Researcher: The target is a DUF7489 domain-containing protein from Actinomycetes: MVKSRKVQEEDAWDGVVADKTRRSTDGSGLYHYVEVRLSGGGTGRFRVDKALWETLSVGDRLVKEAGAAAPARA

The starting design is an 85-residue minibinder: SRQDEELDALLAFLESILSKIDGNFVAEQSVNKASIEISNRKSGKRYVIPYDTDDAAERLGVVVAGLVKQDLELGEKFIAVLKQQ

How does it sit?

Modeller: All structures and binding effects here are computed predictions, not laboratory measurements. The binder's first strand pairs with a target strand, making backbone hydrogen bonds to the target's Arg22 and Ser24, and the following loop continues the pairing at Lys20. The binder's first helix lies alongside, offering acidic side chains to the target's Arg22 and Lys50.

Researcher: In the first round, the binder has proline in place of Glu28 and threonine in place of Val31. Is that harmful or helpful?

Modeller: Very harmful, by prediction. Glu28, on the strand, originally forms a salt bridge with the target's Arg45, and Val31, in the loop, rests against the target's Lys20 and Trp53. The variant cannot be placed reliably. Proline may distort the strand, but neither substitution is tested alone.

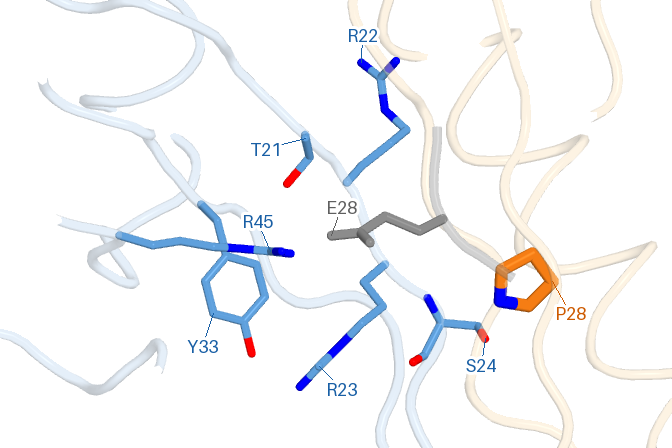
Proline (orange) in place of Glu28 (gray), overlaid on the earlier pose near target Thr21, Arg23 and Arg45 (blue). Here and below, any dashes link polar atoms that lie close in one sampled model; a bond that most other predictions lack is treated as absent in the text.

Researcher: Which way does affinity move with methionine in place of Gln29 and arginine in place of Asn32?

Modeller: Predicted affinity stays about level. Methionine keeps the strand's backbone bond to the target's Arg22 but loses the side-chain hydrogen bond. Arginine, in the loop, retains the target's Asp19 while releasing Ala18 and Val58. Neither is carried forward.

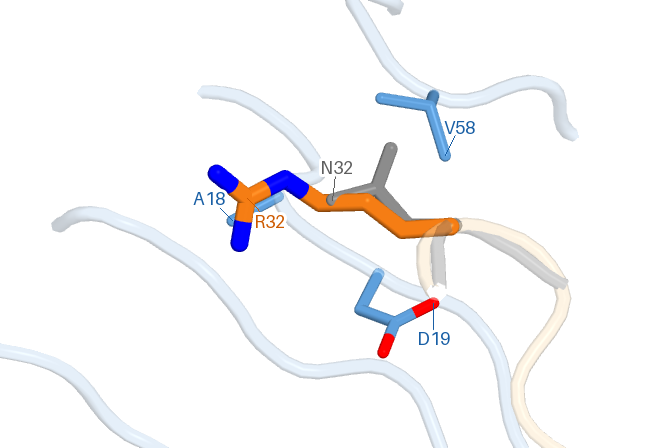
Arginine in place of Asn32, near target Ala18, Asp19 and Val58.

Researcher: Would arginine in place of Ser1, with glycine in place of Glu28, be preferred over the start?

Modeller: No, the start is predicted to bind far better. The terminal serine only grazes the target, so has little to lose. Glycine gives up glutamate's bonds to the target's Thr21 and Arg45 and suits strands poorly, making it the likelier cause.

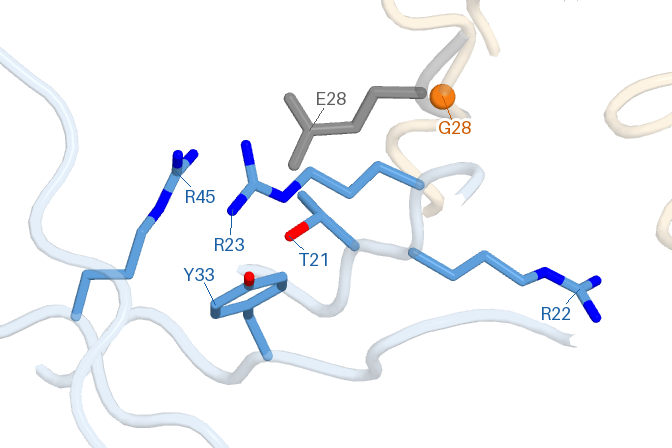
Glycine in place of Glu28, near target Thr21, Arg23 and Arg45.

Researcher: Is the variant with arginine in place of both Glu15 and Ser30 a poorer binder?

Modeller: Yes, far poorer as modelled. Before, Glu15 on the helix touches the target's Ser24, and Ser30 on the strand hydrogen-bonds to the target's Asp19. Afterwards no dependable arrangement emerges, so contacts cannot explain the loss.

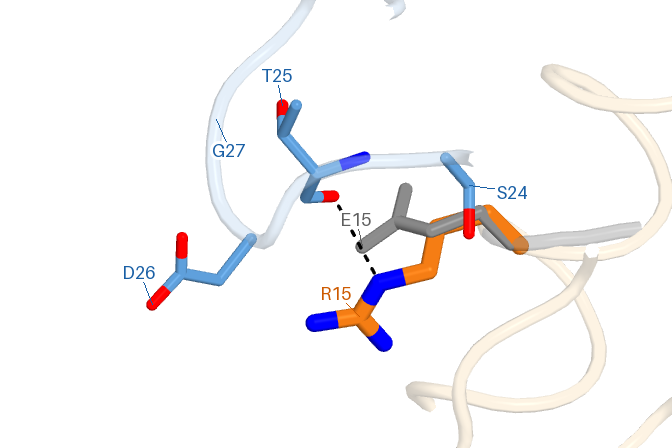
Arginine in place of Glu15, near target Ser24, Thr25 and Asp26.

Researcher: Does binding get worse or better with tyrosine in place of Val26 and glutamine in place of Val31?

Modeller: Worse, the predictions suggest. Tyrosine still meets the target's Arg23 from the strand, and glutamine still meets its Lys20 and Trp53. A polar amide may suit that tryptophan less than valine does, though hydrogen bonds to the target's His32 and Thr21 also disappear elsewhere.

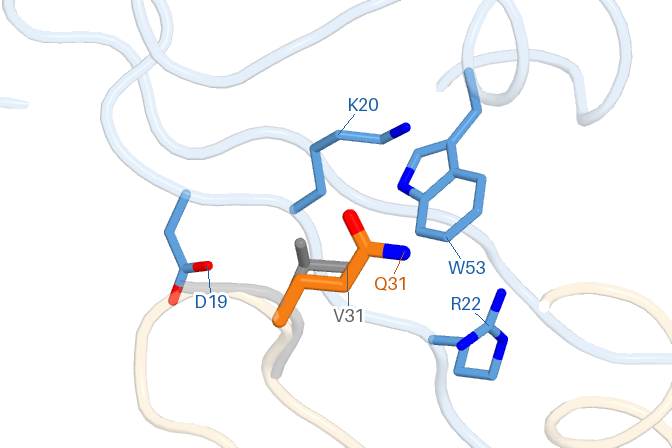
Glutamine in place of Val31, near target Lys20 and Trp53.

Researcher: I'm considering ordering tyrosine in place of Leu11. Does it bind better or worse than the start?

Modeller: Worse; predicted binding drops. This helix position keeps the target's Arg22 and Leu30 but loses Arg23. The rigid ring may fit that surface less well than leucine.

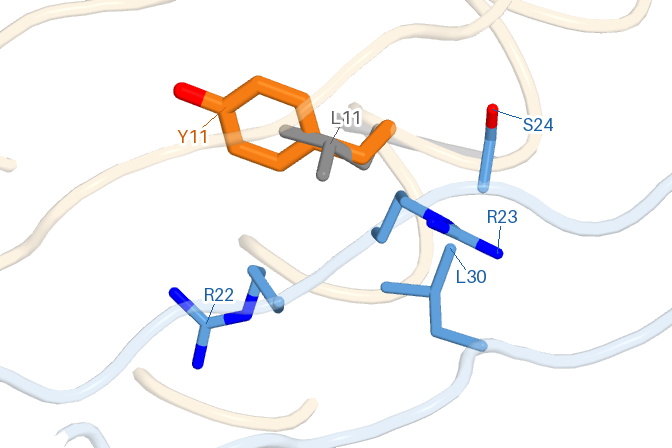
Tyrosine in place of Leu11, near target Arg22, Arg23 and Leu30.

Researcher: Is tryptophan in place of Glu5, with glutamate in place of Gln29, harmful or helpful?

Modeller: Strongly harmful to modelled binding. Tryptophan forfeits the helix's salt bridge to the target's Lys50. Glutamate gains one to the target's Arg22, but the binder shifts and its Asp8 loses bonds to that arginine and the target's His32. The two acids may compete for one partner.

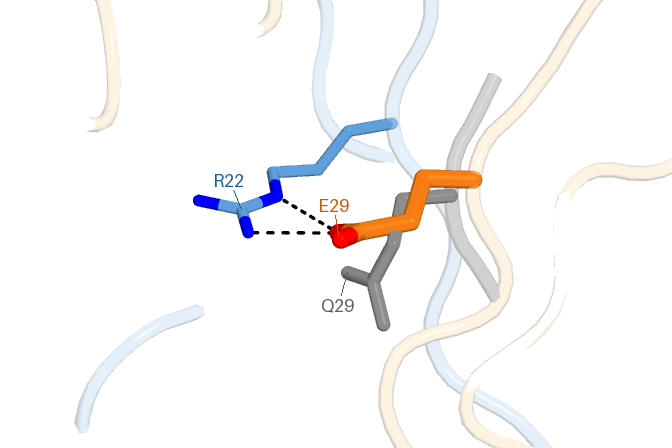
Glutamate in place of Gln29, near target Arg22.

Researcher: Where does affinity go with asparagine in place of Leu7 and valine in place of Ala27?

Modeller: Upward, in the prediction, making this the best design so far. Asparagine, on the helix, still touches the target's Arg22, and valine keeps the strand pairing with its Ser24. The binder's Glu15 gains contacts with the target's Thr25 and Asp26. Valine's preference for strands may help, but the credit cannot be divided.

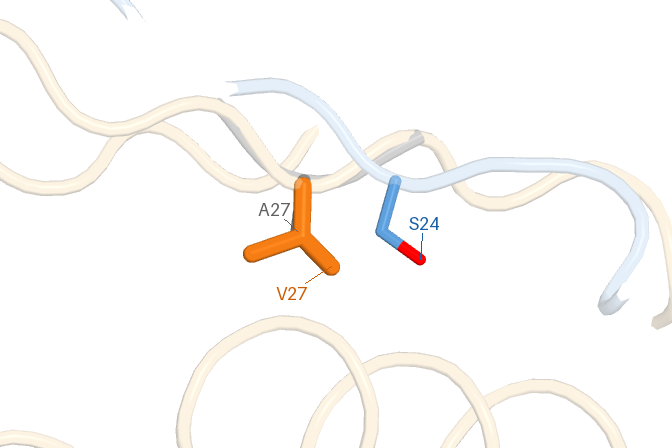
Valine in place of Ala27, near target Ser24.

Researcher: With those carried forward, would methionine in place of Asp8 be preferred?

Modeller: No, the best design so far is expected to bind far better. From the helix, Asp8 forms salt bridges with the target's Arg22 and Lys50 and a hydrogen bond with its His32. Methionine keeps only the contact with the target's Leu30, apparently no substitute for that polar network.

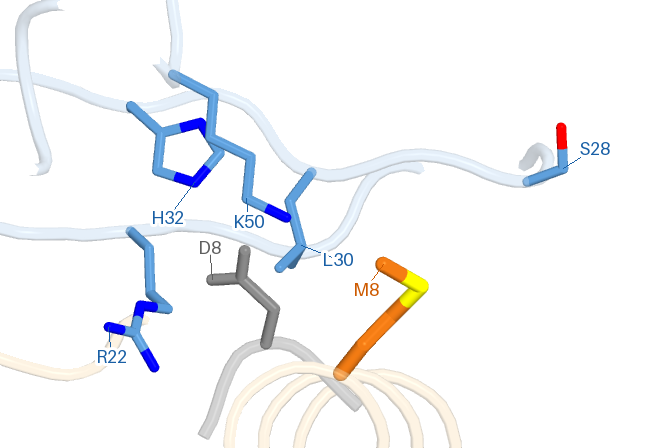
Methionine in place of Asp8, near target Arg22, Leu30, His32 and Lys50.

Researcher: Does alanine in place of Asn32 make a poorer binder?

Modeller: No, a better one by prediction, and it is carried forward. Alanine keeps the backbone bond and packing with the target's Asp19 while losing its Ala18 and Val58. Those losses don't explain a gain; perhaps the loop settles more easily with a small side chain.

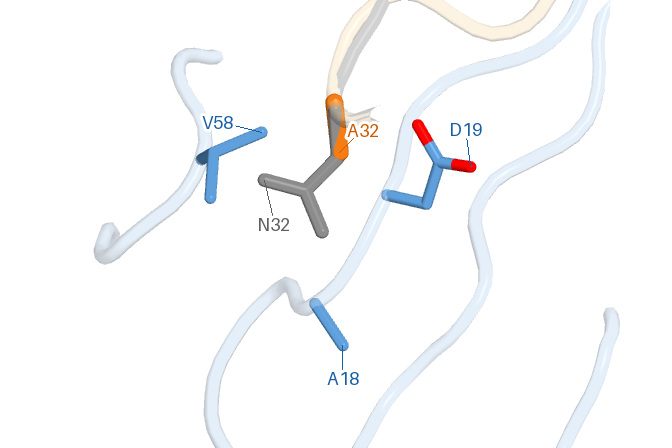
Alanine in place of Asn32, near target Ala18, Asp19 and Val58.

Researcher: On that design, is binding worse or better with just methionine in place of Gln29?

Modeller: Most likely neither, as computed, so glutamine stays. Backbone pairing and packing with the target's Arg22 persist, suggesting that the lost side-chain hydrogen bond is dispensable.

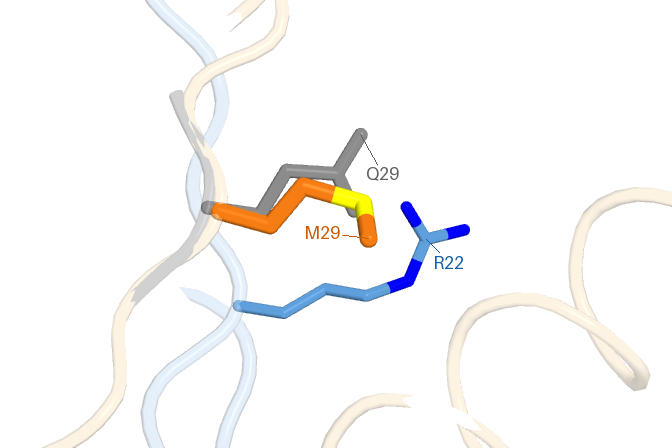
Methionine in place of Gln29, near target Arg22.

Researcher: Suppose I order arginine in place of Asp4 with aspartate in place of Glu15. Better or worse?

Modeller: Worse; expected binding falls. Arginine removes a salt bridge from the helix to the target's Arg22 and brings positive charge to that area. This may outweigh aspartate's new hydrogen bonds to the target's Ser24, Thr25 and Gly27, though the effects aren't separated.

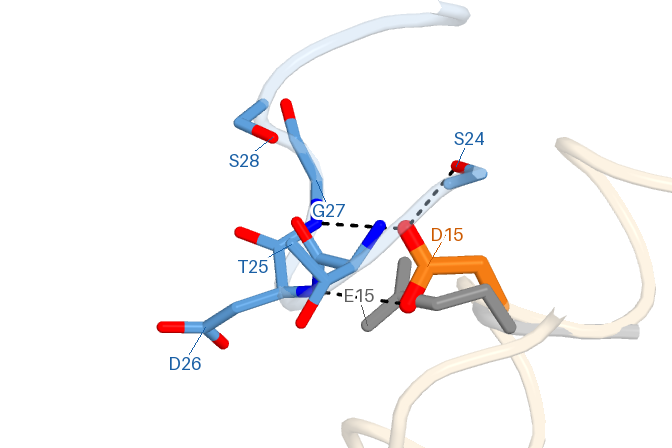
Aspartate in place of Glu15, near target Ser24, Thr25, Asp26 and Gly27.

Researcher: Does asparagine in place of Asp4 harm or help the complex?

Modeller: Neither; it is predicted to be roughly neutral and isn't kept. The salt bridge to the target's Arg22 becomes a hydrogen bond, which seems sufficient here.

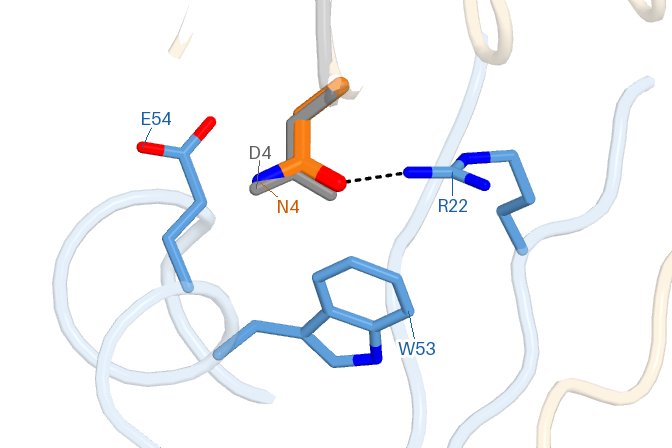
Asparagine in place of Asp4, near target Arg22 and Glu54.

Researcher: Which direction does affinity take with asparagine in place of Ser19 and serine in place of Gln29?

Modeller: Computed affinity stays put, and neither is retained. Position 19, on the helix, loses only a glancing contact with the target's Asp26. Serine keeps just the backbone bond to the target's Arg22, again suggesting that this is what position 29 mainly contributes.

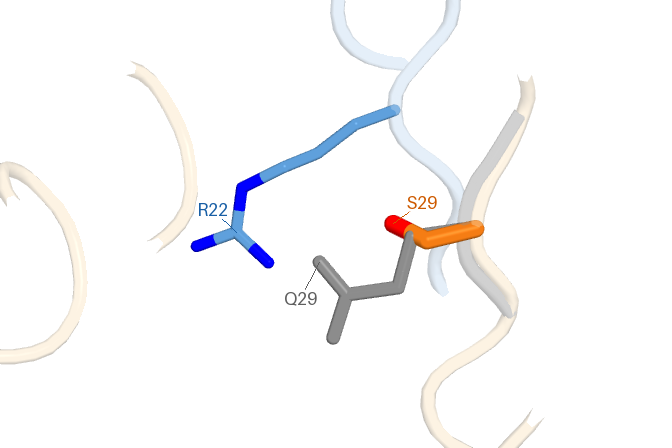
Serine in place of Gln29, near target Arg22.

Researcher: Would lysine in place of Glu28 be preferred over the best design so far?

Modeller: No, predicted binding is far stronger with glutamate. Lysine still lies against the target's Arg23 but loses the hydrogen bond to its Thr21 and the salt bridge to its Arg45. A positive side chain probably sits badly near those arginines, and this round isolates the position.

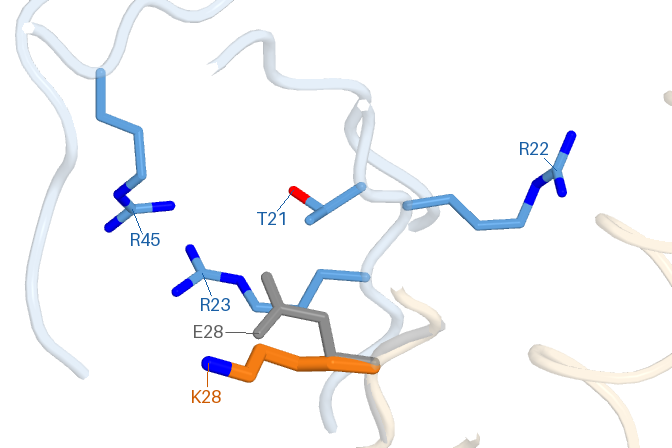
Lysine in place of Glu28, near target Thr21, Arg23 and Arg45.

Researcher: Is the binder poorer with asparagine in place of Ser30 and glutamine in place of Arg41?

Modeller: Yes, poorer as modelled. Position 30 moves its hydrogen bond from the target's Asp19 to Thr21, possibly displacing the binder's Glu28, which loses its own bond there. Glutamine also gives up a loop contact with the target's Thr25, so either could be responsible.

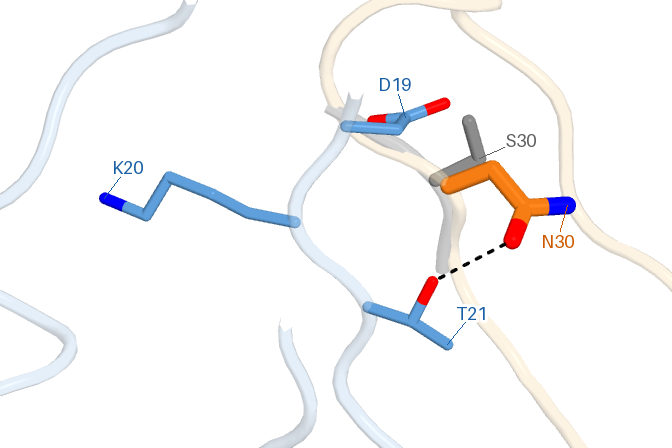
Asparagine in place of Ser30, near target Asp19 and Thr21.

Researcher: Does binding get worse or better with phenylalanine in place of Leu11 and leucine in place of Ala32?

Modeller: Much worse, according to the prediction. Phenylalanine still touches the target's Arg22 and leucine its Asp19, so their own contacts don't explain it. Added bulk may disturb the fit, since the binder's Glu28 loses its hydrogen bond to the target's Thr21.

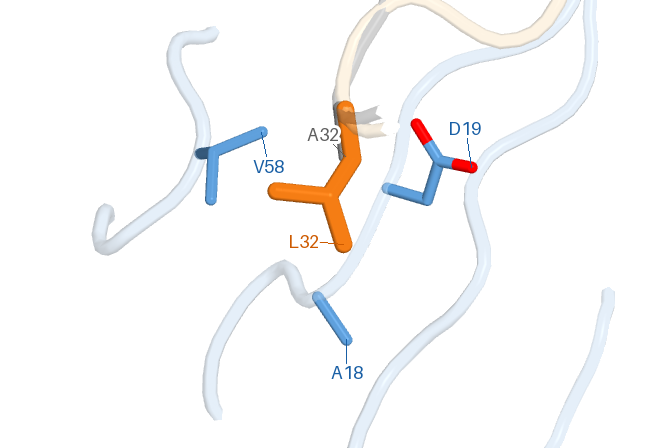
Leucine in place of Ala32, near target Ala18, Asp19 and Val58.

Researcher: Which design is best overall?

Modeller: The one with asparagine in place of Leu7, valine in place of Ala27 and alanine in place of Asn32. Its interface is confidently modelled, and its predicted binding is far better than the start's. Its sequence is: SRQDEENDALLAFLESILSKIDGNFVVEQSVAKASIEISNRKSGKRYVIPYDTDDAAERLGVVVAGLVKQDLELGEKFIAVLKQQ

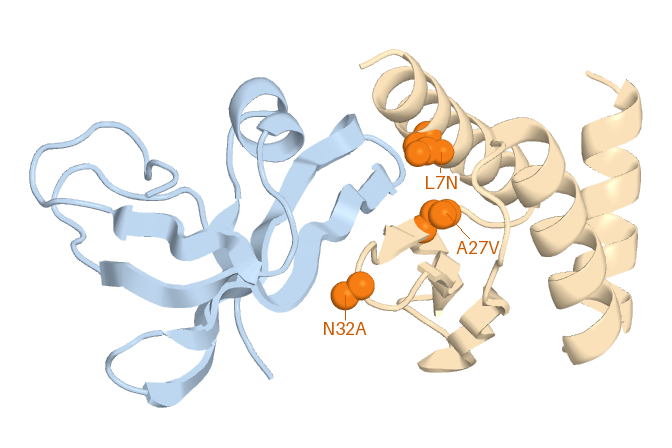
The whole final complex, with the target pale blue, the binder pale orange and side chains that differ from the start as orange spheres.

Researcher: What does this target want from a binder?

Modeller: The predictions favor a strand paired along the target's Lys20 to Ser24, supported by well-placed acids. The clearest are the binder's Asp8, facing the target's Arg22, His32 and Lys50, and its Glu28, facing the target's Thr21 and Arg45. Replacing either alone is very costly.

Elsewhere on the binder, they favor leucine over tyrosine at 11, alanine over asparagine at 32, and asparagine at 7 together with valine at 27. Glu5, Ser30 and Val31 look worth keeping, though that evidence comes from paired substitutions. Position 4 accepts a neutral amide, and 29 accepts methionine or serine with its backbone pairing intact.

They argue against trading Asp8 for a hydrophobic side chain or reversing the charge at 28. Less certainly, they disfavor proline or glycine in the strand, an acid at 29, and arginine at 4, 15 or 30.